The starting design was a 72-residue minibinder with three helices, directed at the HicA-like toxin of a HicAB toxin-antitoxin system from Chromatiaceae. It had no reliably predicted way of sitting on the target. All structures and outcomes here were computed, by comparing modelled interfaces, and none was measured.

Target sequence: MMVSTNPDVRALVRWALKQYPWLCLEPGSKHWRLRSERSQDFTPIPVSPSEFKVVKQLRAQIRRLAQQGRGLIDSKRR

Starting design: GPDYDSPEYKKRLYDKYYDVFEDNYDFYASNPYYRRALERAGSREEFIRNQAAKAAYIVEYQKKYGKLPDEQ

Predicted complex (target, then binder):
């Protein structure tokens, strides 16, 4: 696997791809990245995270990424 | 949807990621994560081919099955 040396990061990426089918994992310039097919934004995946809190931060980044693009159409609450 | 098994699709992915690894070789070659892969490849060109093929496989697999392949 070319994404990360951290098993928790790899598990989070697997989870994200199942939870958010519009995300895709692809190589970027320096890191693999999750890119949204809806917004065309992305979040990079750390290869060798040095801090244990990186997984929690990445999870939040992924959730924000996955929600982008949909909110523009649904800005009025139902 | 697209035929994710077609040779045309597989070639498009390979060519796309070949360009990524070629354009960014200096960053990949200086990254310790890739050191062993660089050593096994033995040349810049083999490294680029190997990484492009691996990336294309991973991307194709996730498009087909919605998940990453098992680790190897």

## Step 1: V20S, Q62L, E71Y

These mutations changed the binder's Val20 in helix 1, Gln62 in helix 3 and Glu71 in the C-terminal loop, none of which had assignable contacts. According to the structural model, they decreased binding. The variant also lacked a dependable pose, leaving the cause unclear, and the starting design remained the running best.

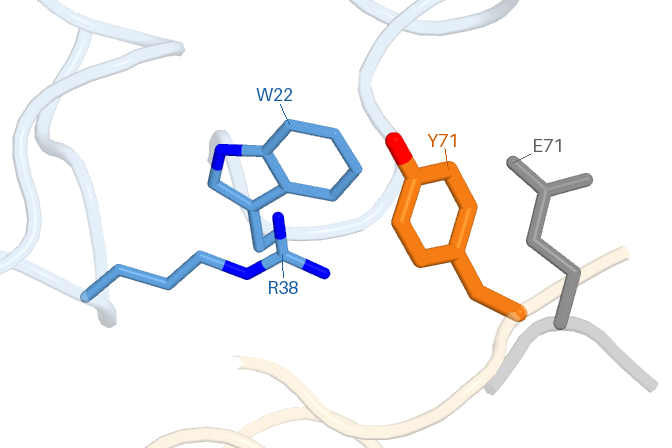
E71Y near target Trp22 and Arg38, with the old binder laid onto the new pose (old side chain gray, new orange, target residues blue). The close-ups each come from a single predicted structure, whose polar contacts are dashed; the description keeps to bonds found in a majority of the models.

## Step 2: F21M, N24G, E46Q

The binder's Phe21 and Asn24 lay in helix 1 and Glu46 in helix 3, likewise without known partners. The variant was predicted to be far better and became the running best.

A defined pose emerged: Met21 rested on target Pro27, Gly24 grazed target Ser29, and Gln46 made no lasting contact. A flexible methionine and a residue without a side chain may have let helix 1 approach the target more closely, but no mutation could be credited individually.

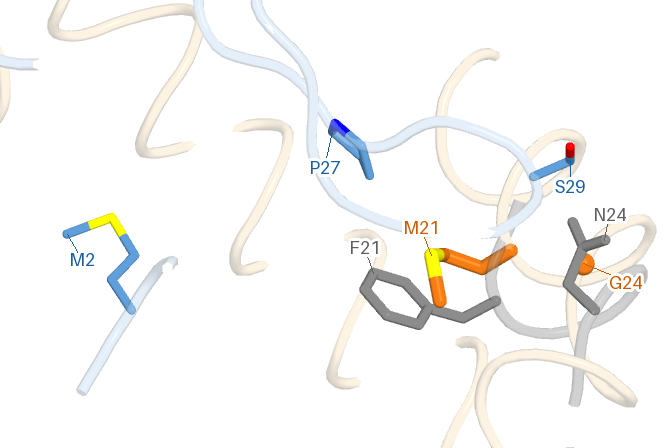
N24G and F21M with target Met2, Pro27 and Ser29.

## Step 3: K16N

The binder's Lys16, in helix 1, lay near target Arg35, another positive charge. In the model, K16N seemed highly unfavorable to binding. Removing a repulsion might have been expected to help, yet the pose became uncertain. Asparagine's weaker preference for helices may have contributed.

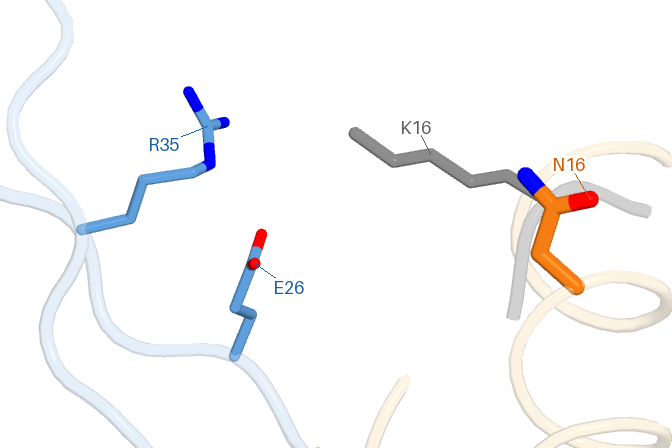
K16N with target Glu26 and Arg35.

## Step 4: E71Q

The binder's Glu71 formed a salt bridge with target Arg10. For E71Q, the computed call was far worse. Gln71 found no steady partner, and binder Tyr28 lost its contacts with target Lys30 and His31. The charge may have secured the tail and, indirectly, the position of the whole binder.

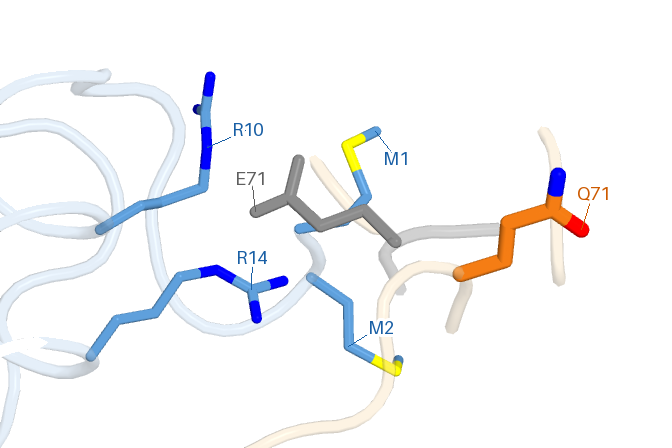
E71Q with target Met1, Met2, Arg10 and Arg14.

## Step 5: G24N, K54M, L68M

The binder's Gly24 brushed target Ser29, and its Lys54, in helix 3, brushed Met1 and Met2. Leu68, in the tail, lay against target Arg14, Leu17 and Leu25, with a backbone hydrogen bond to Arg14. The model predicted a large decrease in binding, and no reliable pose survived. Restoring asparagine may have crowded helix 1, though either methionine could also have been responsible.

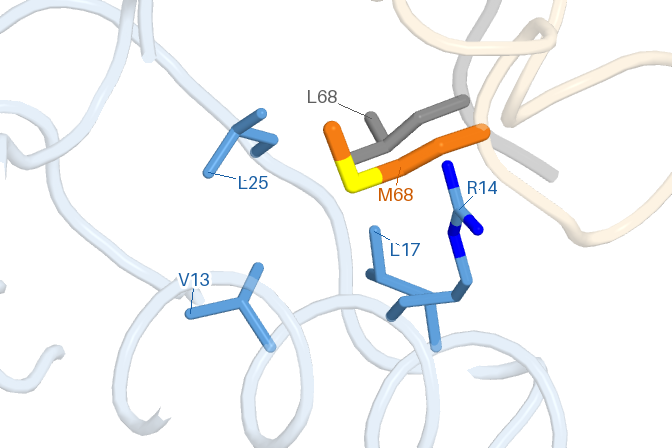
L68M with target Val13, Arg14, Leu17 and Leu25.

## Step 6: D23N

The binder's Asp23, in helix 1, had no persistent contact with the target. D23N was predicted to be better than the running best and was carried forward.

Asn23 made no steady contact either, but others appeared. Binder Tyr33 hydrogen-bonded to the backbone of target Val3, Leu68 reached target Met2, and Glu71 bonded to the backbone of target Met1. Removing the charge presumably acted indirectly, in a way the contacts did not reveal.

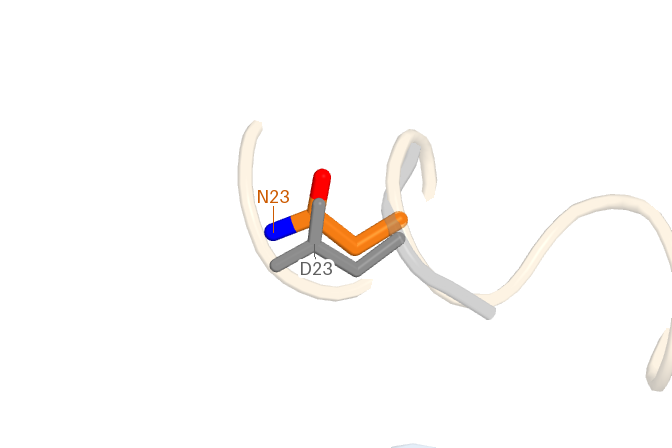
D23N, with no target residue close enough to be drawn.

## Step 7: A55F

The binder's Ala55, in helix 3, nestled against target Pro27 and Trp32. Placed in the running best, A55F appeared strongly unfavorable to predicted binding.

Phe55 touched the same residues, but helix 1 lost packing: Tyr17 against target Glu26, Val20 against Pro27, and Tyr28 against Lys30. New contacts with target Ser29 and Met1 did not compensate. The ring probably acted as a wedge where only a small side chain fitted.

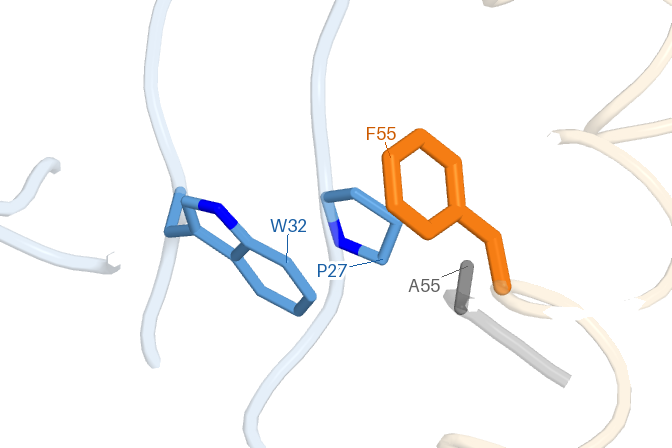
A55F with target Pro27 and Trp32.

## Step 8: Y17H

The binder's Tyr17, in helix 1, hydrogen-bonded to target Glu26 and lay against Glu26 and Pro27. The prediction for Y17H was far worse, with no settled pose. Histidine, shorter and more polar, probably could not both reach the carboxylate and cover the proline.

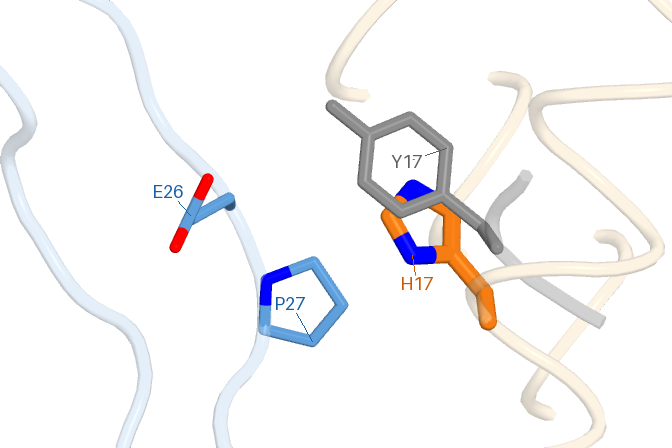
Y17H with target Glu26 and Pro27.

## Step 9: Y33F, V59M, E71K

The binder's Tyr33, in helix 2, hydrogen-bonded to the target backbone at Met1 and Val3 and also touched Thr5 and Val47. Val59, in helix 3, contacted target Cys24 and Glu26, while Glu71 bonded to the backbone of Met1 and Met2.

According to the model, the combination sharply decreased binding and left the pose undefined. Losing the hydroxyl and reversing the charge could both have released the target's N-terminus, but these effects were not separated from that of V59M.

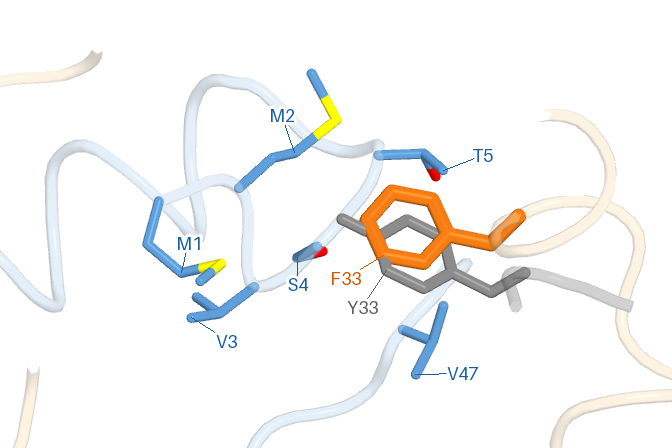
Y33F with target Met1 to Thr5 and Val47.

## Step 10: V20E, F27L, Y34Q

The binder's Val20 sat on target Pro27 and Gly28, and Phe27, also in helix 1, on Lys30. Tyr34, in helix 2, hydrogen-bonded to target Trp32. Against the running best, the variant was computed to be far worse and could not be placed reliably. A charge beside the proline, or the loss of either aromatic ring, was a plausible cause.

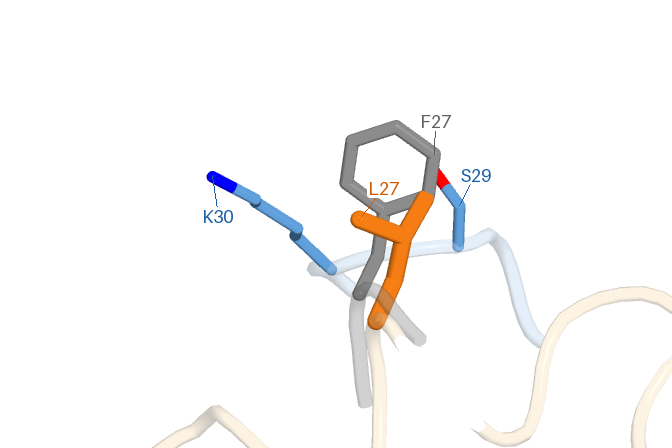
F27L with target Ser29 and Lys30.

## Step 11: Y17L, A55M, G66Y

The binder's Tyr17 and Ala55 both met target Pro27, and Gly66, in the tail, skimmed target Leu17. Together the mutations seemed very unfavorable to modelled binding, and the pose dissolved. Leucine could not hydrogen-bond to target Glu26 and methionine added bulk at position 55, consistent with steps 7 and 8, though neither was isolated.

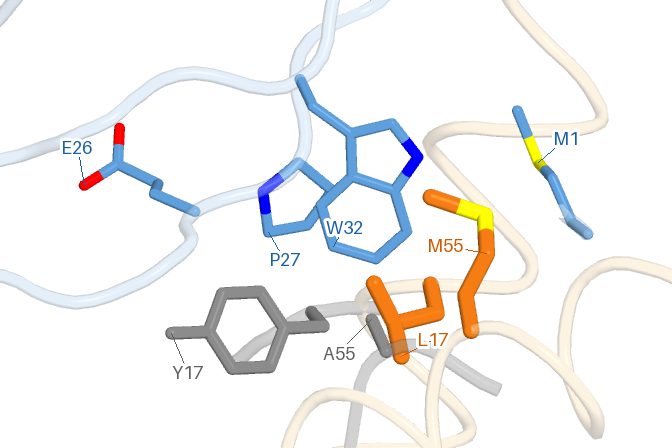
A55M and Y17L with target Met1, Glu26, Pro27 and Trp32.

## Step 12: N31G

The binder's Asn31, in the loop before helix 2, only lightly touched target Val47. For N31G, the model's call was far worse, without a trustworthy pose. So marginal a contact did not explain this. Glycine may have loosened the loop leading to Tyr33 and Tyr34.

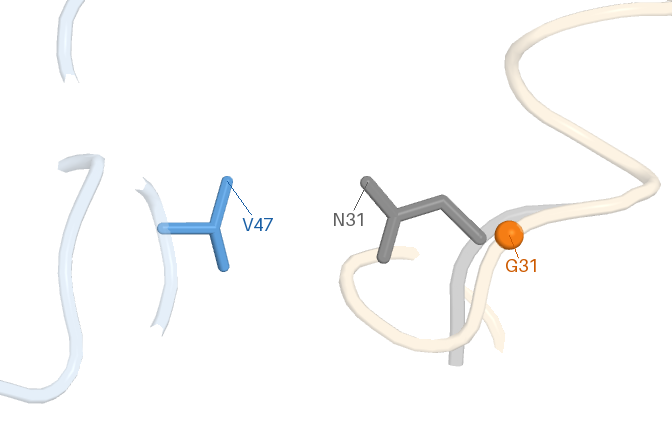
N31G near target Val47, with the variant laid onto the earlier design's pose.

## Step 13: V20Q, M21F, N23D

The binder's Val20 and Met21 lay on target Pro27, while Asn23 had no regular partner. The structural model indicated a large drop in binding and gave no firm pose. Reversing D23N probably cost something, given step 6, and both other mutations may have disturbed the fit around the proline.

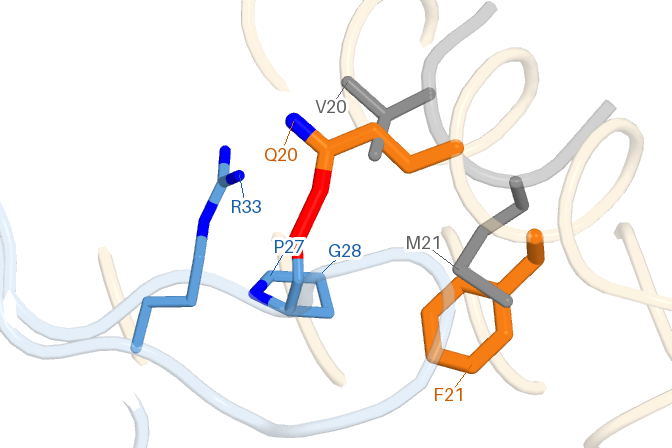
V20Q and M21F with target Pro27, Gly28 and Arg33.

## Step 14: F27W, A55Y, G66Y

The binder's Phe27 contacted target Lys30, Ala55 met Pro27 and Trp32, and Gly66 lay at the edge of Leu17. The variant was predicted to be far worse than the running best, and its placement was uncertain. Every mutation added bulk, with Tyr55 a likely offender given the result for phenylalanine there.

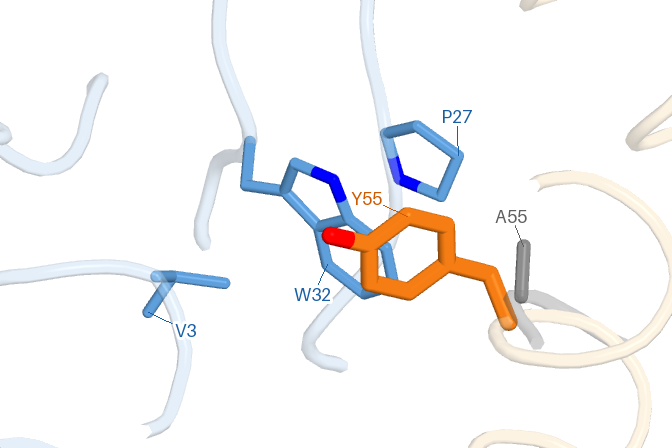
A55Y near target Val3, Pro27 and Trp32, with the variant laid onto the earlier design's pose.

## Step 15: Y34F, I58L, L68F

The binder's Tyr34 hydrogen-bonded to target Trp32, and Ile58, in helix 3, touched Trp32 and Met2. Leu68 sat among target Met2, Arg14, Leu17 and Leu25. These conservative changes seemed highly detrimental to predicted binding, leaving no clear pose. The missing hydroxyl or either altered hydrophobic shape could have been the reason.

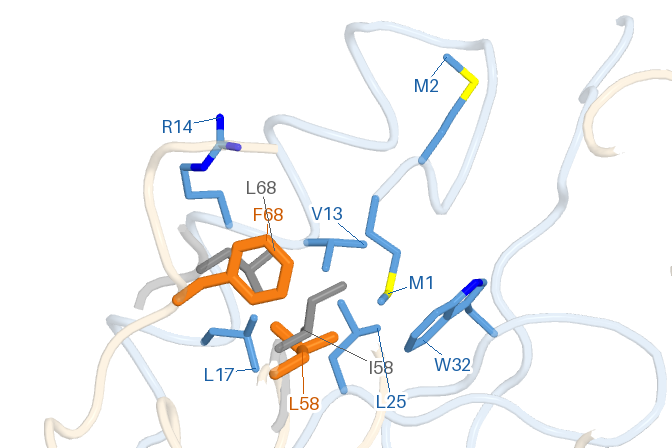
L68F and I58L with target Met2, Arg14, Leu17, Leu25 and Trp32.

## Step 16: L68F

Here only the binder's Leu68 changed, in its pocket between target Met2, Arg14, Leu17 and Leu25. The computed verdict was far worse, again without a dependable pose. L68F alone was thus enough for a loss like that of step 15. The pocket apparently needed leucine's size and shape as well as its hydrophobicity.

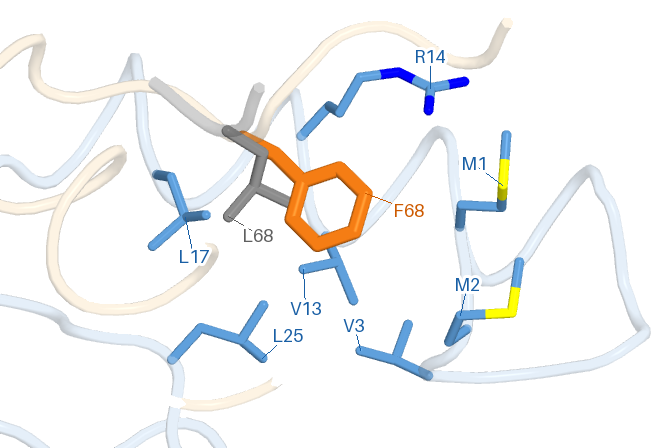
L68F with target Met2, Val13, Arg14, Leu17 and Leu25.

## Step 17: Y28F

The binder's Tyr28 hydrogen-bonded to the backbone of target Gly28 and His31 and leaned on Lys30 and His31. According to the model, Y28F greatly decreased binding, and the pose was lost. Only the hydroxyl had been removed, suggesting that its bonds fastened helix 1 to this target loop.

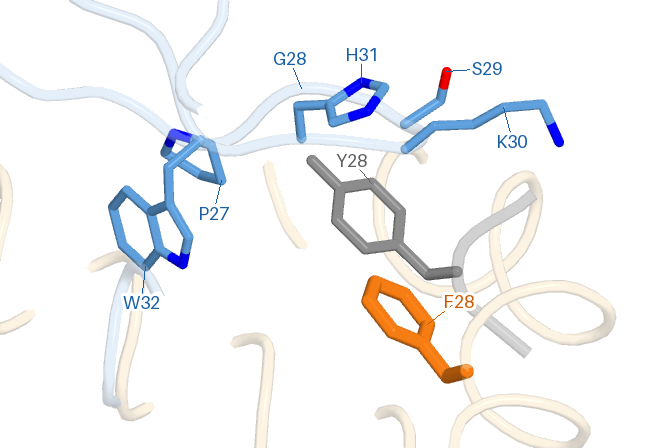
Y28F with target Pro27 to Trp32.

## Step 18: V20Y, G24Q, L68E

The binder's Val20 and Gly24 faced the target from Pro27 to Ser29, and Leu68 occupied its largely nonpolar pocket. Compared with the running best, the prediction was far worse and no pose was secure. Larger side chains may have crowded helix 1, and burying a glutamate was probably costly, but the contributions could not be separated.

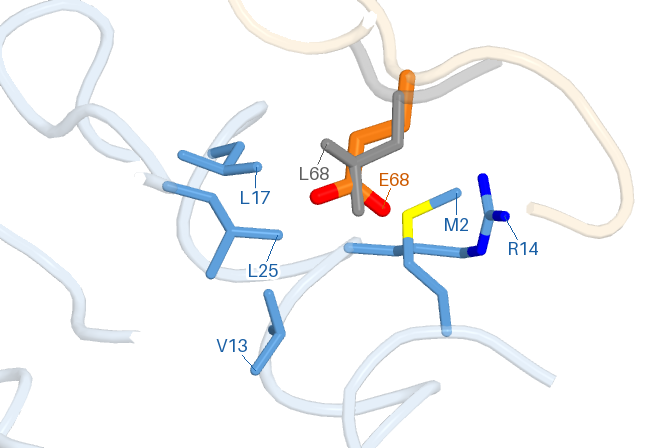
L68E near target Met2, Arg14, Leu17 and Leu25, with the variant laid onto the earlier design's pose.

## Step 19: L68Q

This mutation replaced only the binder's Leu68, beside target Leu17 and Leu25. It seemed strongly unfavorable to computed binding and left the complex poorly defined. Glutamine is near leucine in size but polar, so with step 16 this suggested that both shape and nonpolar character mattered.

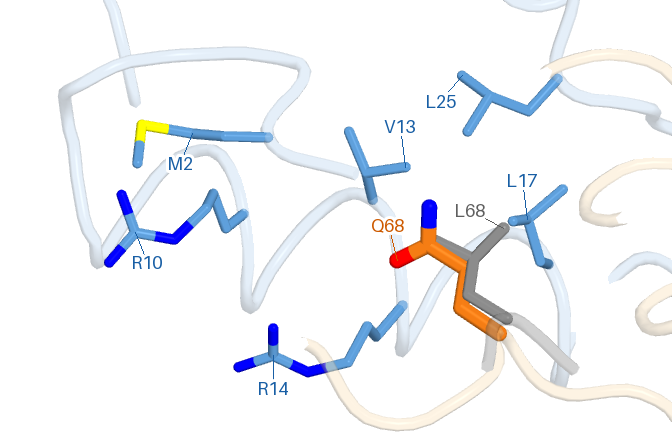
L68Q with target Met2, Arg14, Leu17 and Leu25.

## The final design and what the target wanted

The best design came from step 6 and carried F21M, D23N, N24G and E46Q. It had a confidently modelled interface and was predicted to bind far better than the starting design.

Final design: GPDYDSPEYKKRLYDKYYDVMENGYDFYASNPYYRRALERAGSREQFIRNQAAKAAYIVEYQKKYGKLPDEQ

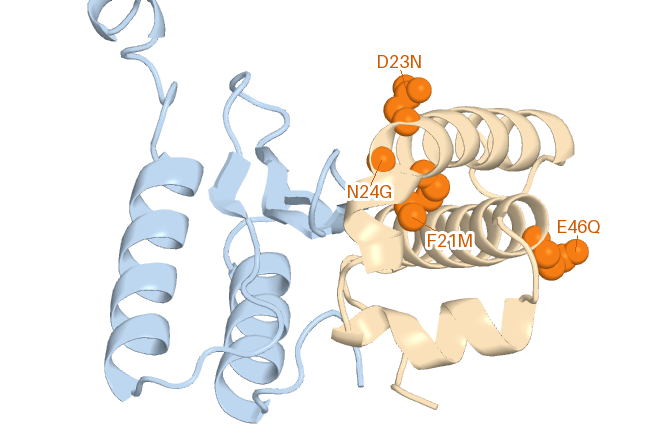
The final complex, with the target pale blue, the binder pale orange and side chains that differ from the start as orange spheres.

The predictions favored a close fit around the target's Glu26 to Trp32. Single mutations supported the binder's Tyr17 against Glu26, the Tyr28 hydroxyl against the loop backbone, and a small Ala55 against Pro27 and Trp32. Binder Val20, Met21, Gly24, Phe27, Tyr34 and Ile58 completed this surface, but were tested only in combinations.

The tail was best served by leucine at position 68, against target Met2, Arg14, Leu17 and Leu25, and by glutamate at 71, which joined binder Tyr33 in holding the target's N-terminus. Along helix 3, Val59 and Gln62 contacted the target's Cys24 to Glu26 strand, and Lys63 formed a salt bridge with target Glu37, although none was tested alone. Away from the main contacts, the model preferred asparagine at binder positions 23 and 31 and lysine at 16.

The predictions argued against bulk at position 55, an aromatic or polar side chain at 68, neutralizing Glu71, and giving up the hydrogen-bonding tyrosines at 17 and 28.